# Mutating a nanobody against a bacterial N-acetyltransferase

The target is a bacterial N-acetyltransferase, or possibly one domain of it. The site combines a helical stretch with a neighbouring strand and loops, and it has both acidic and hydrophobic side chains.

Target sequence: MPVIDYVFRAAQSCEVAEIFGLYVERVRWMDENNINQWNTTGYLERYPVSYYKEQCELGTLYILLNANDGKLAGAVVLYQSDDRWLDKADVPAYYIHNLVTAPGVKGAGVRIIEESERLGIEHGKHCMRLDCAEDNIYLNEYYASKGYVEAGRCKDGLYVGIRREKRLPVIISRL

Starting nanobody, 113 residues: DVQLQASGGGSVQAGGSLRLSCVASQNMSLRNIMGWYRQVPGSQRERVALIQGRDVSSAGSVEGRFTISRDNAKNSIYLQMNNLKPEDSAVYYCRARSRGEYWGQGTQVTVSS

The two are predicted to dock like this:
């Protein structure tokens, strides 16, 4: 059984168009499968290609690449602050946003989360934070099983989410 | 609508410093990207620096010389401009992106040799 080797790194500006294609494909997939999420909430209008170009310029847009063939497996945006977490803003954290995977790449989402956690440890973050739809029982159980503890609710229009956080080991600098 | 008021421009000799300020008419979300752009007559506006909460970047042409910052309590962003060069002379505009795009009226920076 082949083992898929991945590279996780910040996106380059020349890659943004291909990355945006992942979000377009995910919205199309939702339409084709009668799923009402990103496709019914104006996701591409809220997060147009220019948004990802700016995230790339900010250094917050990361991608997962298949190391064997160089194909794009997924993308994520990692913020260092978030309005949904103002009550806990004094703790250094990464905030996971805009996580998307290429169709048919099993485990890419899990791998992106794991690589983001590794990046957080490397960059001195004390925790990882995210939110997910309260009605997505599977995803909420998944994050709970990975150590993401429920930390209240958030709202954004019709979206109602459960905030979750996971503490990271702190790396003590040798200096 | 968000209204943006830019100030702090002026004339300075090369090597000098200026600090630009931009005040928004309402609180801006930490998710909203704000930034500074500049324009010389006859050219397109060019990005100088961006800020989204604690995430910042600056254009290569000003790297190490200009620093963007944000003070949410004052609904403001700032651009600290050090070691100014004549090629930095331009009208500087602040910008905020949320559901829409909003621009300030600009402030003139003139750097003499």
């Amino acid at each position: 059984m082949p083992v898929i080797d991945y590279v996780f790194r910040a996106a380059q500006s020349c890659e943004v168009a291909e990355i945006f294609g992942l979000y377009v494909e995910r919205v199309r997939w939702m339409d084709e499968n009668n799923i009402n999420q990103w496709n019914t909430t104006g996701y591409l209008e809220r997060y147009p290609v220019s948004y990802y170009k700016e995230q790339c310029e900010l250094g917050t847009l990361y991608i997962l690449l298949n190391a064997n063939d160089g194909k794009l497996a997924g993308a994520v945006v990692l913020y260092q602050s978030d309005d949904r977490w103002l009550d806990k803003a004094d703790v250094p954290a990464y905030y996971i946003h805009n996580l998307v995977t290429a169709p048919g790449v099993k485990g890419a989402g899990v791998r992106i989360i794991e690589e983001s956690e590794r990046l957080g440890i490397e960059h001195g973050k004390h925790c990882m934070r995210l939110d997910c739809a309260e009605d997505n029982i599977y995803l909420n159980e998944y994050y709970a099983s990975k150590g993401y503890v429920e930390a209240g609710r958030c709202k954004d229009g019709l979206y109602v989410g459960i905030r979750r956080e996971k503490r990271l080991p702190v790396i003590i600098s040798r200096l | 609508d968000v209204q943006l008021q830019a100030s702090g421009g002026g004339s300075v000799q090369a090597g000098g410093s200026l600090r630009l300020s931009c005040v928004a008419s309402q609180n801006m979300s930490l998710r909203n990207i704000m930034g500074w752009y500049r324009q010389v007559p006859g050219s397109q506006r060019e990005r100088v620096a961006l800020i989204q909460g604690r995430d910042v970047s600056s254009a290569g042409s000003v790297e190490g010389r200009f620093t963007i910052s944000r003070d949410n309590a004052k609904n403001s962003i700032y651009l600290q401009m050090n070691n100014l060069k004549p090629e930095d002379s331009a009208v500087y505009y602040c910008r905020a992106r949320s559901r829409g795009e909003y621009w300030g009226q600009g402030t003139q920076v003139t750097v003499s040799s």

Numbering runs sequentially along each chain, with no antibody scheme. All structures and binding changes here are computed, and none has been checked by measurement. Each round mutates the best design so far, called the template. Residues belong to the nanobody unless labelled as the target's.

## Round 1: V56I, S57R, R95E, R97G

In CDR2, V56 grazes target L58, and S57 hydrogen-bonds to the backbone of target E57. CDR3's R95 and R97 both form salt bridges with target E54.

This variant is predicted to bind much more weakly. I56 and R57 touch target L58, but the hydrogen bond and salt bridges disappear. Swapping positive charge for negative near an acidic helix is a likely cost.

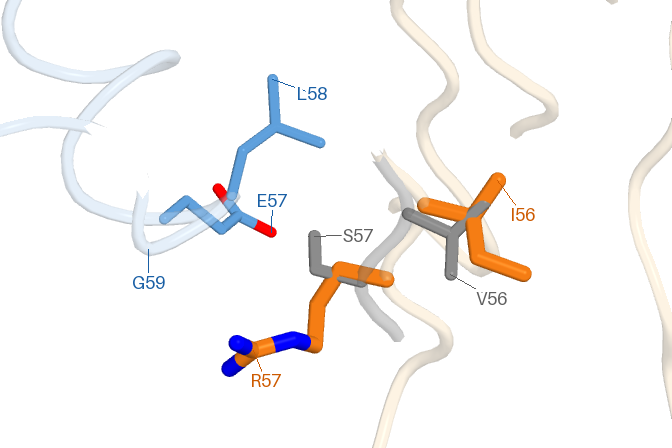
S57R and V56I beside target E57 and L58, with old side chains gray, new ones orange and target residues blue. Each close-up shows one of several predicted models, with close polar atoms joined by dashes; the discussion ignores those that don't recur across predictions.

## Round 2: L50M, V56A

Both positions are in CDR2: L50 rests against target L58, which V56 only brushes.

Predicted binding is improved, and this becomes the template. M50 reaches target E54 and E57 as well as L58, while A56 stays peripheral. Flexible methionine may fit the helix better, though the alanine could also contribute.

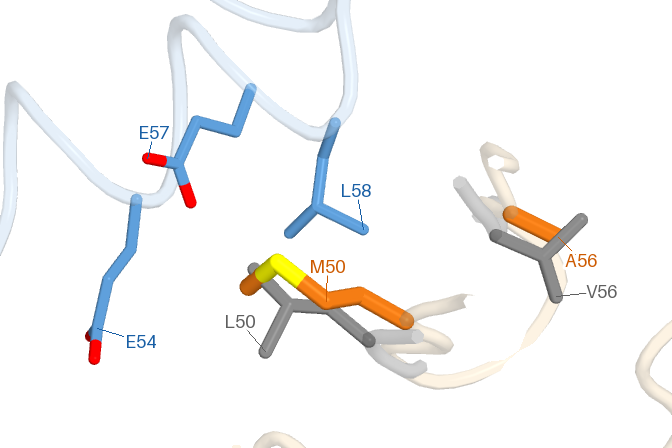
L50M and V56A with target E54, E57 and L58.

## Round 3: D55T, S58Q

D55 lies against target T60 and Y79 and hydrogen-bonds to both side chain and backbone of target Q80. S58 has no lasting contact.

Predicted affinity decreases. T55 meets target L58 and still bonds to Q80, but not its backbone, and Q58 finds no partner. Neighbouring R54 loses target Q80 and S81, suggesting that CDR2 sits less well in this combination.

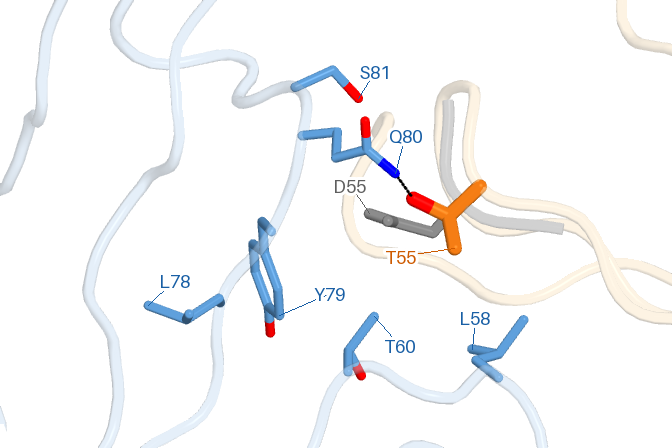
D55T near target L58, T60, Y79 and Q80.

## Round 4: S29V, L30I, I51L, G53N

In CDR1, S29 and the L30 backbone hydrogen-bond to target D83. In CDR2, I51 skims target L58 and G53 skims target S81.

The variant is predicted to bind far worse, and no reliable pose emerges. Valine cannot replace serine's side-chain hydrogen bond, but any of these mutations could be responsible.

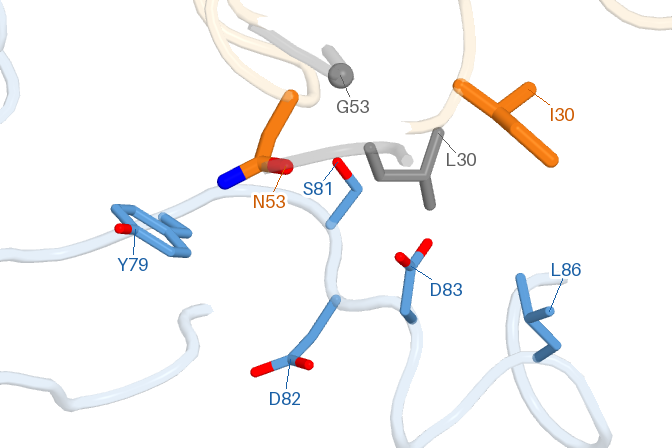
L30I and G53N overlaid on the template's pose, near target S81, D82 and D83.

## Round 5: S29N, S57Q

S29 bonds to target D83. S57 bonds to the target E57 backbone and touches target L58.

Predicted binding is sharply reduced. N29 merely leans on target D83, and Q57 hardly reaches the helix. Both amides can donate hydrogen bonds, yet neither does here, perhaps because they are too long for the serines' geometry.

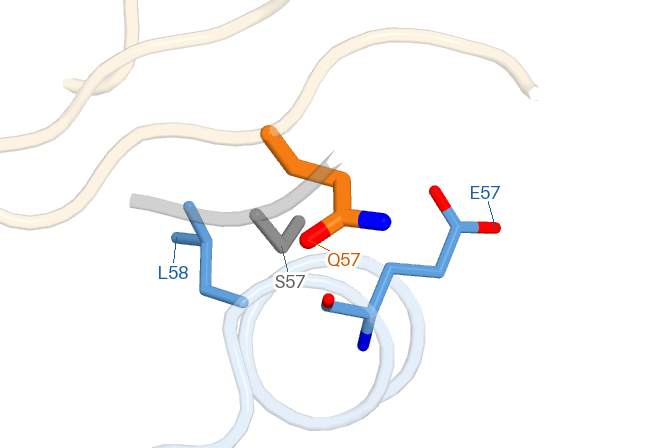
S57Q beside target E57 and L58.

## Round 6: L30R, I33D, M50K, D55S

L30 contacts target D82 and D83, and D55 bonds to target Q80. I33 in CDR1 joins M50 in covering target E54 and L58.

Predicted affinity decreases steeply, with no dependable placement on the target. Two hydrophobic residues over target L58 become charged, which probably makes them costly to bury.

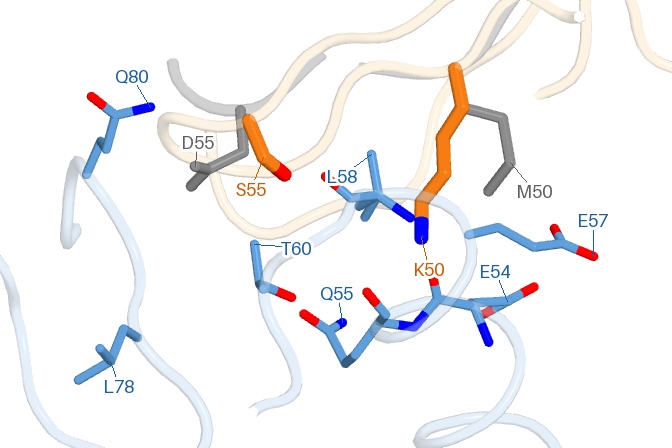
D55S and M50K overlaid on the template's pose, near target E54, L58 and Q80.

## Round 7: G53S, S57M

G53 just reaches target S81, while S57 holds the target E57 backbone.

The pair is predicted to bind much worse. S53 gains a hydrogen bond to target S81, but R54 loses its own, and M57 makes only glancing contact. The new bond may come at the price of distorting CDR2.

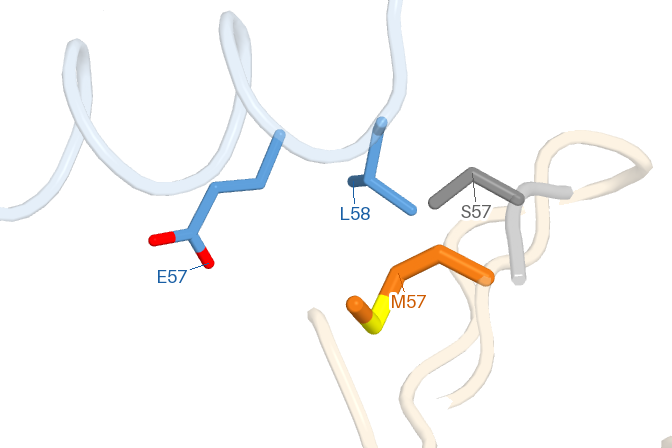
S57M next to target E57 and L58.

## Round 8: R54G, A56V, S58Y, R99G

R54 lies along target Q80 and S81, bonding to S81 through its backbone. A56 brushes target L58, while S58 and CDR3's R99 have no steady partners.

Predicted binding is greatly reduced. G54 scarcely touches the target loop, and the others add nothing. Glycine could in principle make the same backbone bond, so lost packing or extra flexibility is a plausible cause.

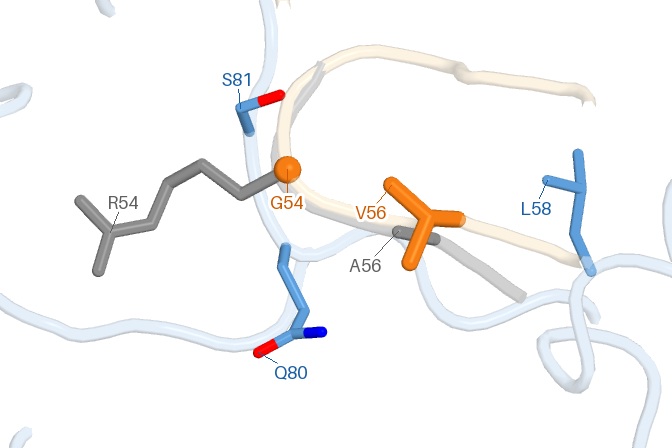
R54G and A56V with target L58, Q80 and S81.

## Round 9: L30N, A56G

L30 sits against target D82 and D83, with a backbone bond to D83. A56 is at the edge of target L58.

This design is predicted to bind more weakly. N30 keeps the backbone bond and adds a side-chain bond to target D83, but no longer touches D82. Leucine's packing may be worth more than that bond, or G56 may loosen CDR2.

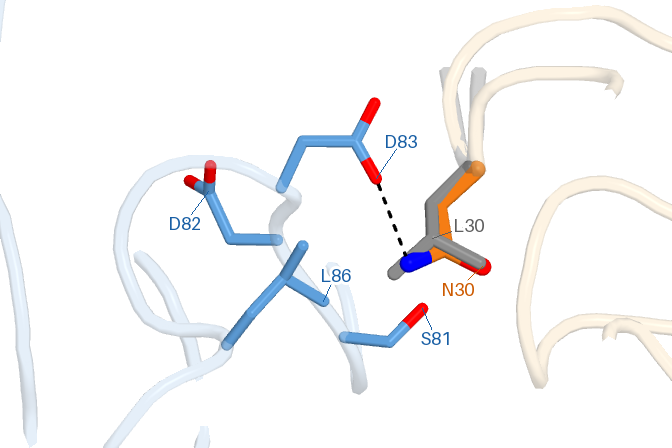
L30N near target D82 and D83.

## Round 10: R31M, M50V

R31 in CDR1 forms a salt bridge with target D82 but sits against the like-charged target R84. M50 spans target E54, E57 and L58.

A large drop in affinity is predicted, and the pose is uncertain. Methionine offers target D82 no polar partner, and valine may be too short to cover the helix.

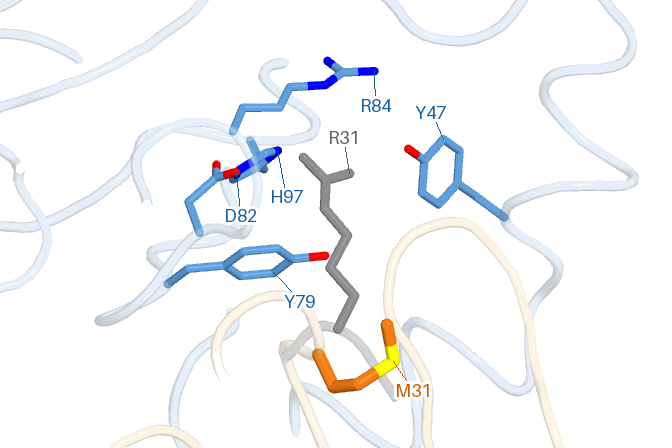
R31M overlaid on the template's pose, near target Y79, D82 and R84.

## Round 11: M50L, R54I, D55T, R95S

M50 covers the target helix, R54 and D55 hold target Q80 and S81, and R95 pairs with target E54.

The variant is predicted to bind more tightly and becomes the template. L50 contacts target E54 and L58, I54 preserves the Q80 packing and S81 backbone bond, and T55 touches L58 while bonding to Q80. S95 loses contact, but I33 now reaches target Y51.

The R95 salt bridge therefore looks dispensable. D55T also appeared in round 3, so its effect may depend on its neighbours: this time position 54 stays engaged.

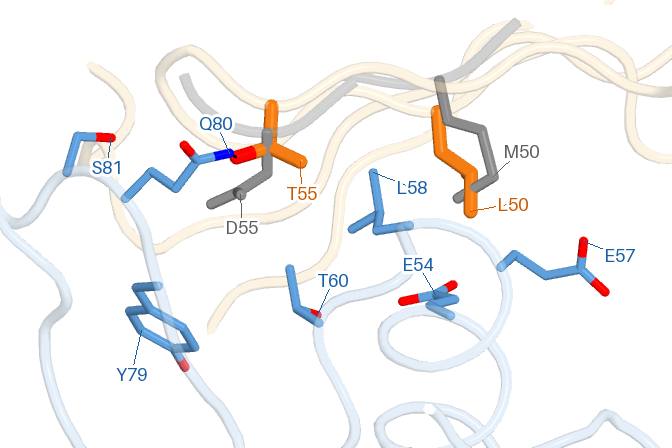
D55T and M50L with target E54, L58, T60 and Q80.

## Round 12: R31N, N32D

In this template, R31 touches target Y79 and forms salt bridges with target D82, D83 and D156, still close to target R84. N32, also in CDR1, has no stable contact.

Predicted affinity increases, making this the new template. N31 retains target Y79 and hydrogen-bonds to D82 and the D83 backbone. D32 stays out of contact, while R99 now meets target R46 and pairs with D156. A neutral amide probably satisfies the acidic loop without repelling target R84, although N32D may help indirectly.

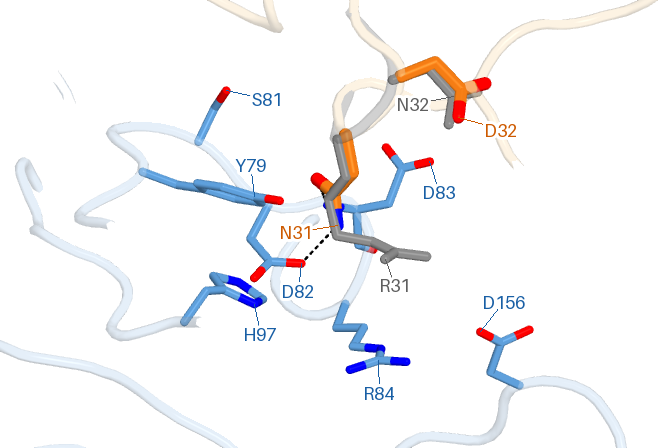
R31N and N32D near target Y79, D82, D83, R84 and D156.

## Round 13: S29N, N31G

S29 bonds to target D83, and N31 bonds to target D82 and the D83 backbone.

Here predicted binding is reduced. N29 again touches target D83 without bonding, and G31 only skims target Y79 and D83. Losing these CDR1 hydrogen bonds is the likely reason.

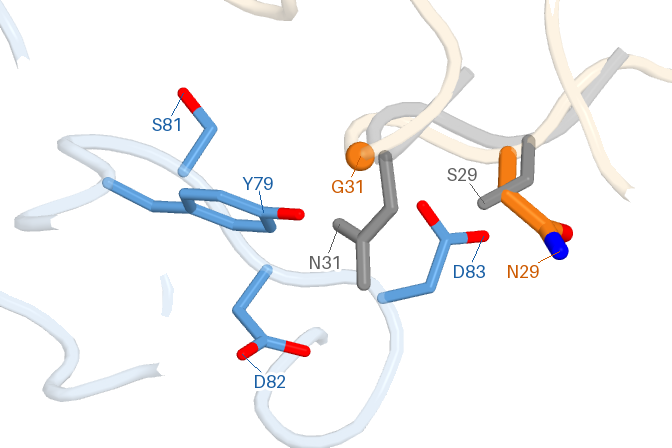
N31G and S29N beside target Y79, D82 and D83.

## Round 14: L30F, L50R, G53P, I54N

L30 holds target D83 and L50 covers target E54 and L58. G53 and I54 face target S81, with I54 also against Q80.

The result is predicted to bind far more weakly, without a trustworthy pose. Arginine brings charge to a hydrophobic contact and proline restricts the CDR2 backbone, but the individual effects cannot be separated.

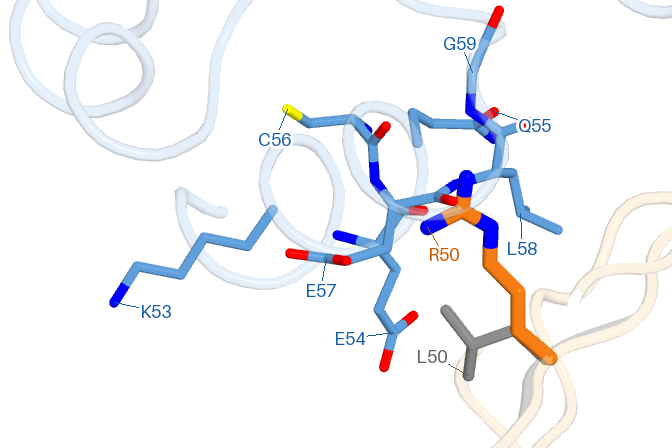
L50R overlaid on the template's pose, near target E54, E57 and L58.

## Round 15: T55L, S57K

T55 touches target L58 and bonds to target Q80, while S57 bonds to the target E57 backbone.

Predicted binding is essentially unchanged, so the template stays. Both hydrogen bonds vanish, and both new side chains settle against target L58. Hydrophobic contact may compensate, which suggests that the S57 bond is not essential despite the earlier losses.

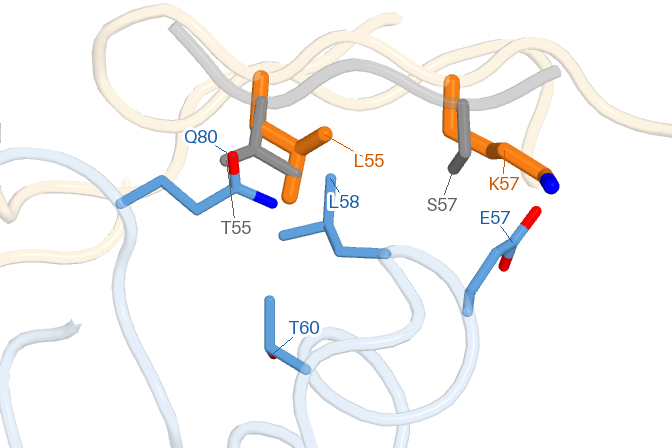
T55L and S57K with target E57, L58 and Q80.

## Round 16: S29Q, G53D

S29 donates its hydrogen bond to target D83, and G53 lightly contacts target S81.

This pair is predicted to bind worse. Q29 touches target D83 without bonding. D53 bonds to target S81, but I54 slips off target Q80. As in round 7, a side chain at 53 may displace its neighbour.

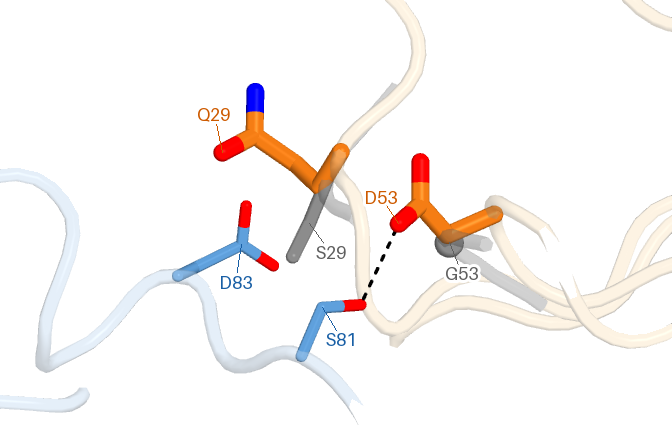
S29Q and G53D near target S81 and D83.

## The resulting design

The best design comes from round 12 and carries R31N, N32D, R54I, D55T, V56A and R95S, with position 50 back at leucine. It is predicted to bind much more tightly than the start, with a confidently modelled interface.

Final sequence: DVQLQASGGGSVQAGGSLRLSCVASQNMSLNDIMGWYRQVPGSQRERVALIQGITASSAGSVEGRFTISRDNAKNSIYLQMNNLKPEDSAVYYCSARSRGEYWGQGTQVTVSS

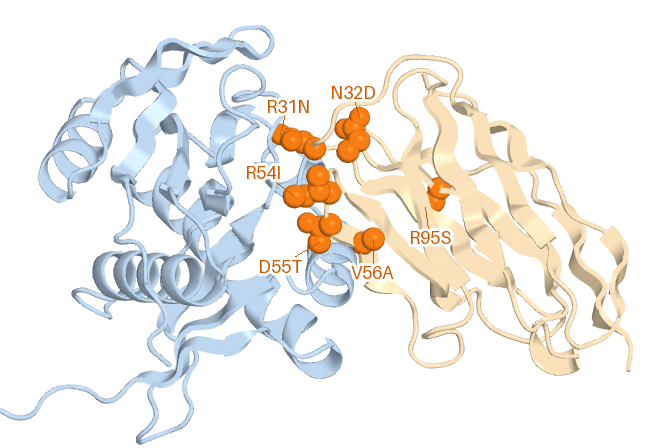
The final complex, with the target pale blue, the nanobody pale orange and side chains that differ from the start as orange spheres.

## What this target wants from a binder

Mutations always came in groups, so each preference is an inference. At the target's D82–D83 loop, the predictions favor a small hydroxyl at 29, leucine at 30 and a neutral hydrogen-bonding amide at 31.

Over target E54 and L58, they favor hydrophobic side chains: isoleucine at 33 and leucine or methionine at 50. Polar contacts surround that patch, with framework R47 pairing with target E57, R97 with target E54, R99 with target D156, and Q52 bonding to target Q55.

Along target Q80 and S81, they favor glycine at 53 and a side chain at 54 that packs while its backbone bonds. T55 and S57 supply hydrogen bonds, though larger residues against target L58 can apparently substitute when introduced together.

The predictions argue against charge at 33 or 50, replacing S29 or G53, and glycine at 31 or 54. They also discourage making CDR3 more acidic opposite target E54, or adding a hydrogen bond at the expense of a neighbour's fit.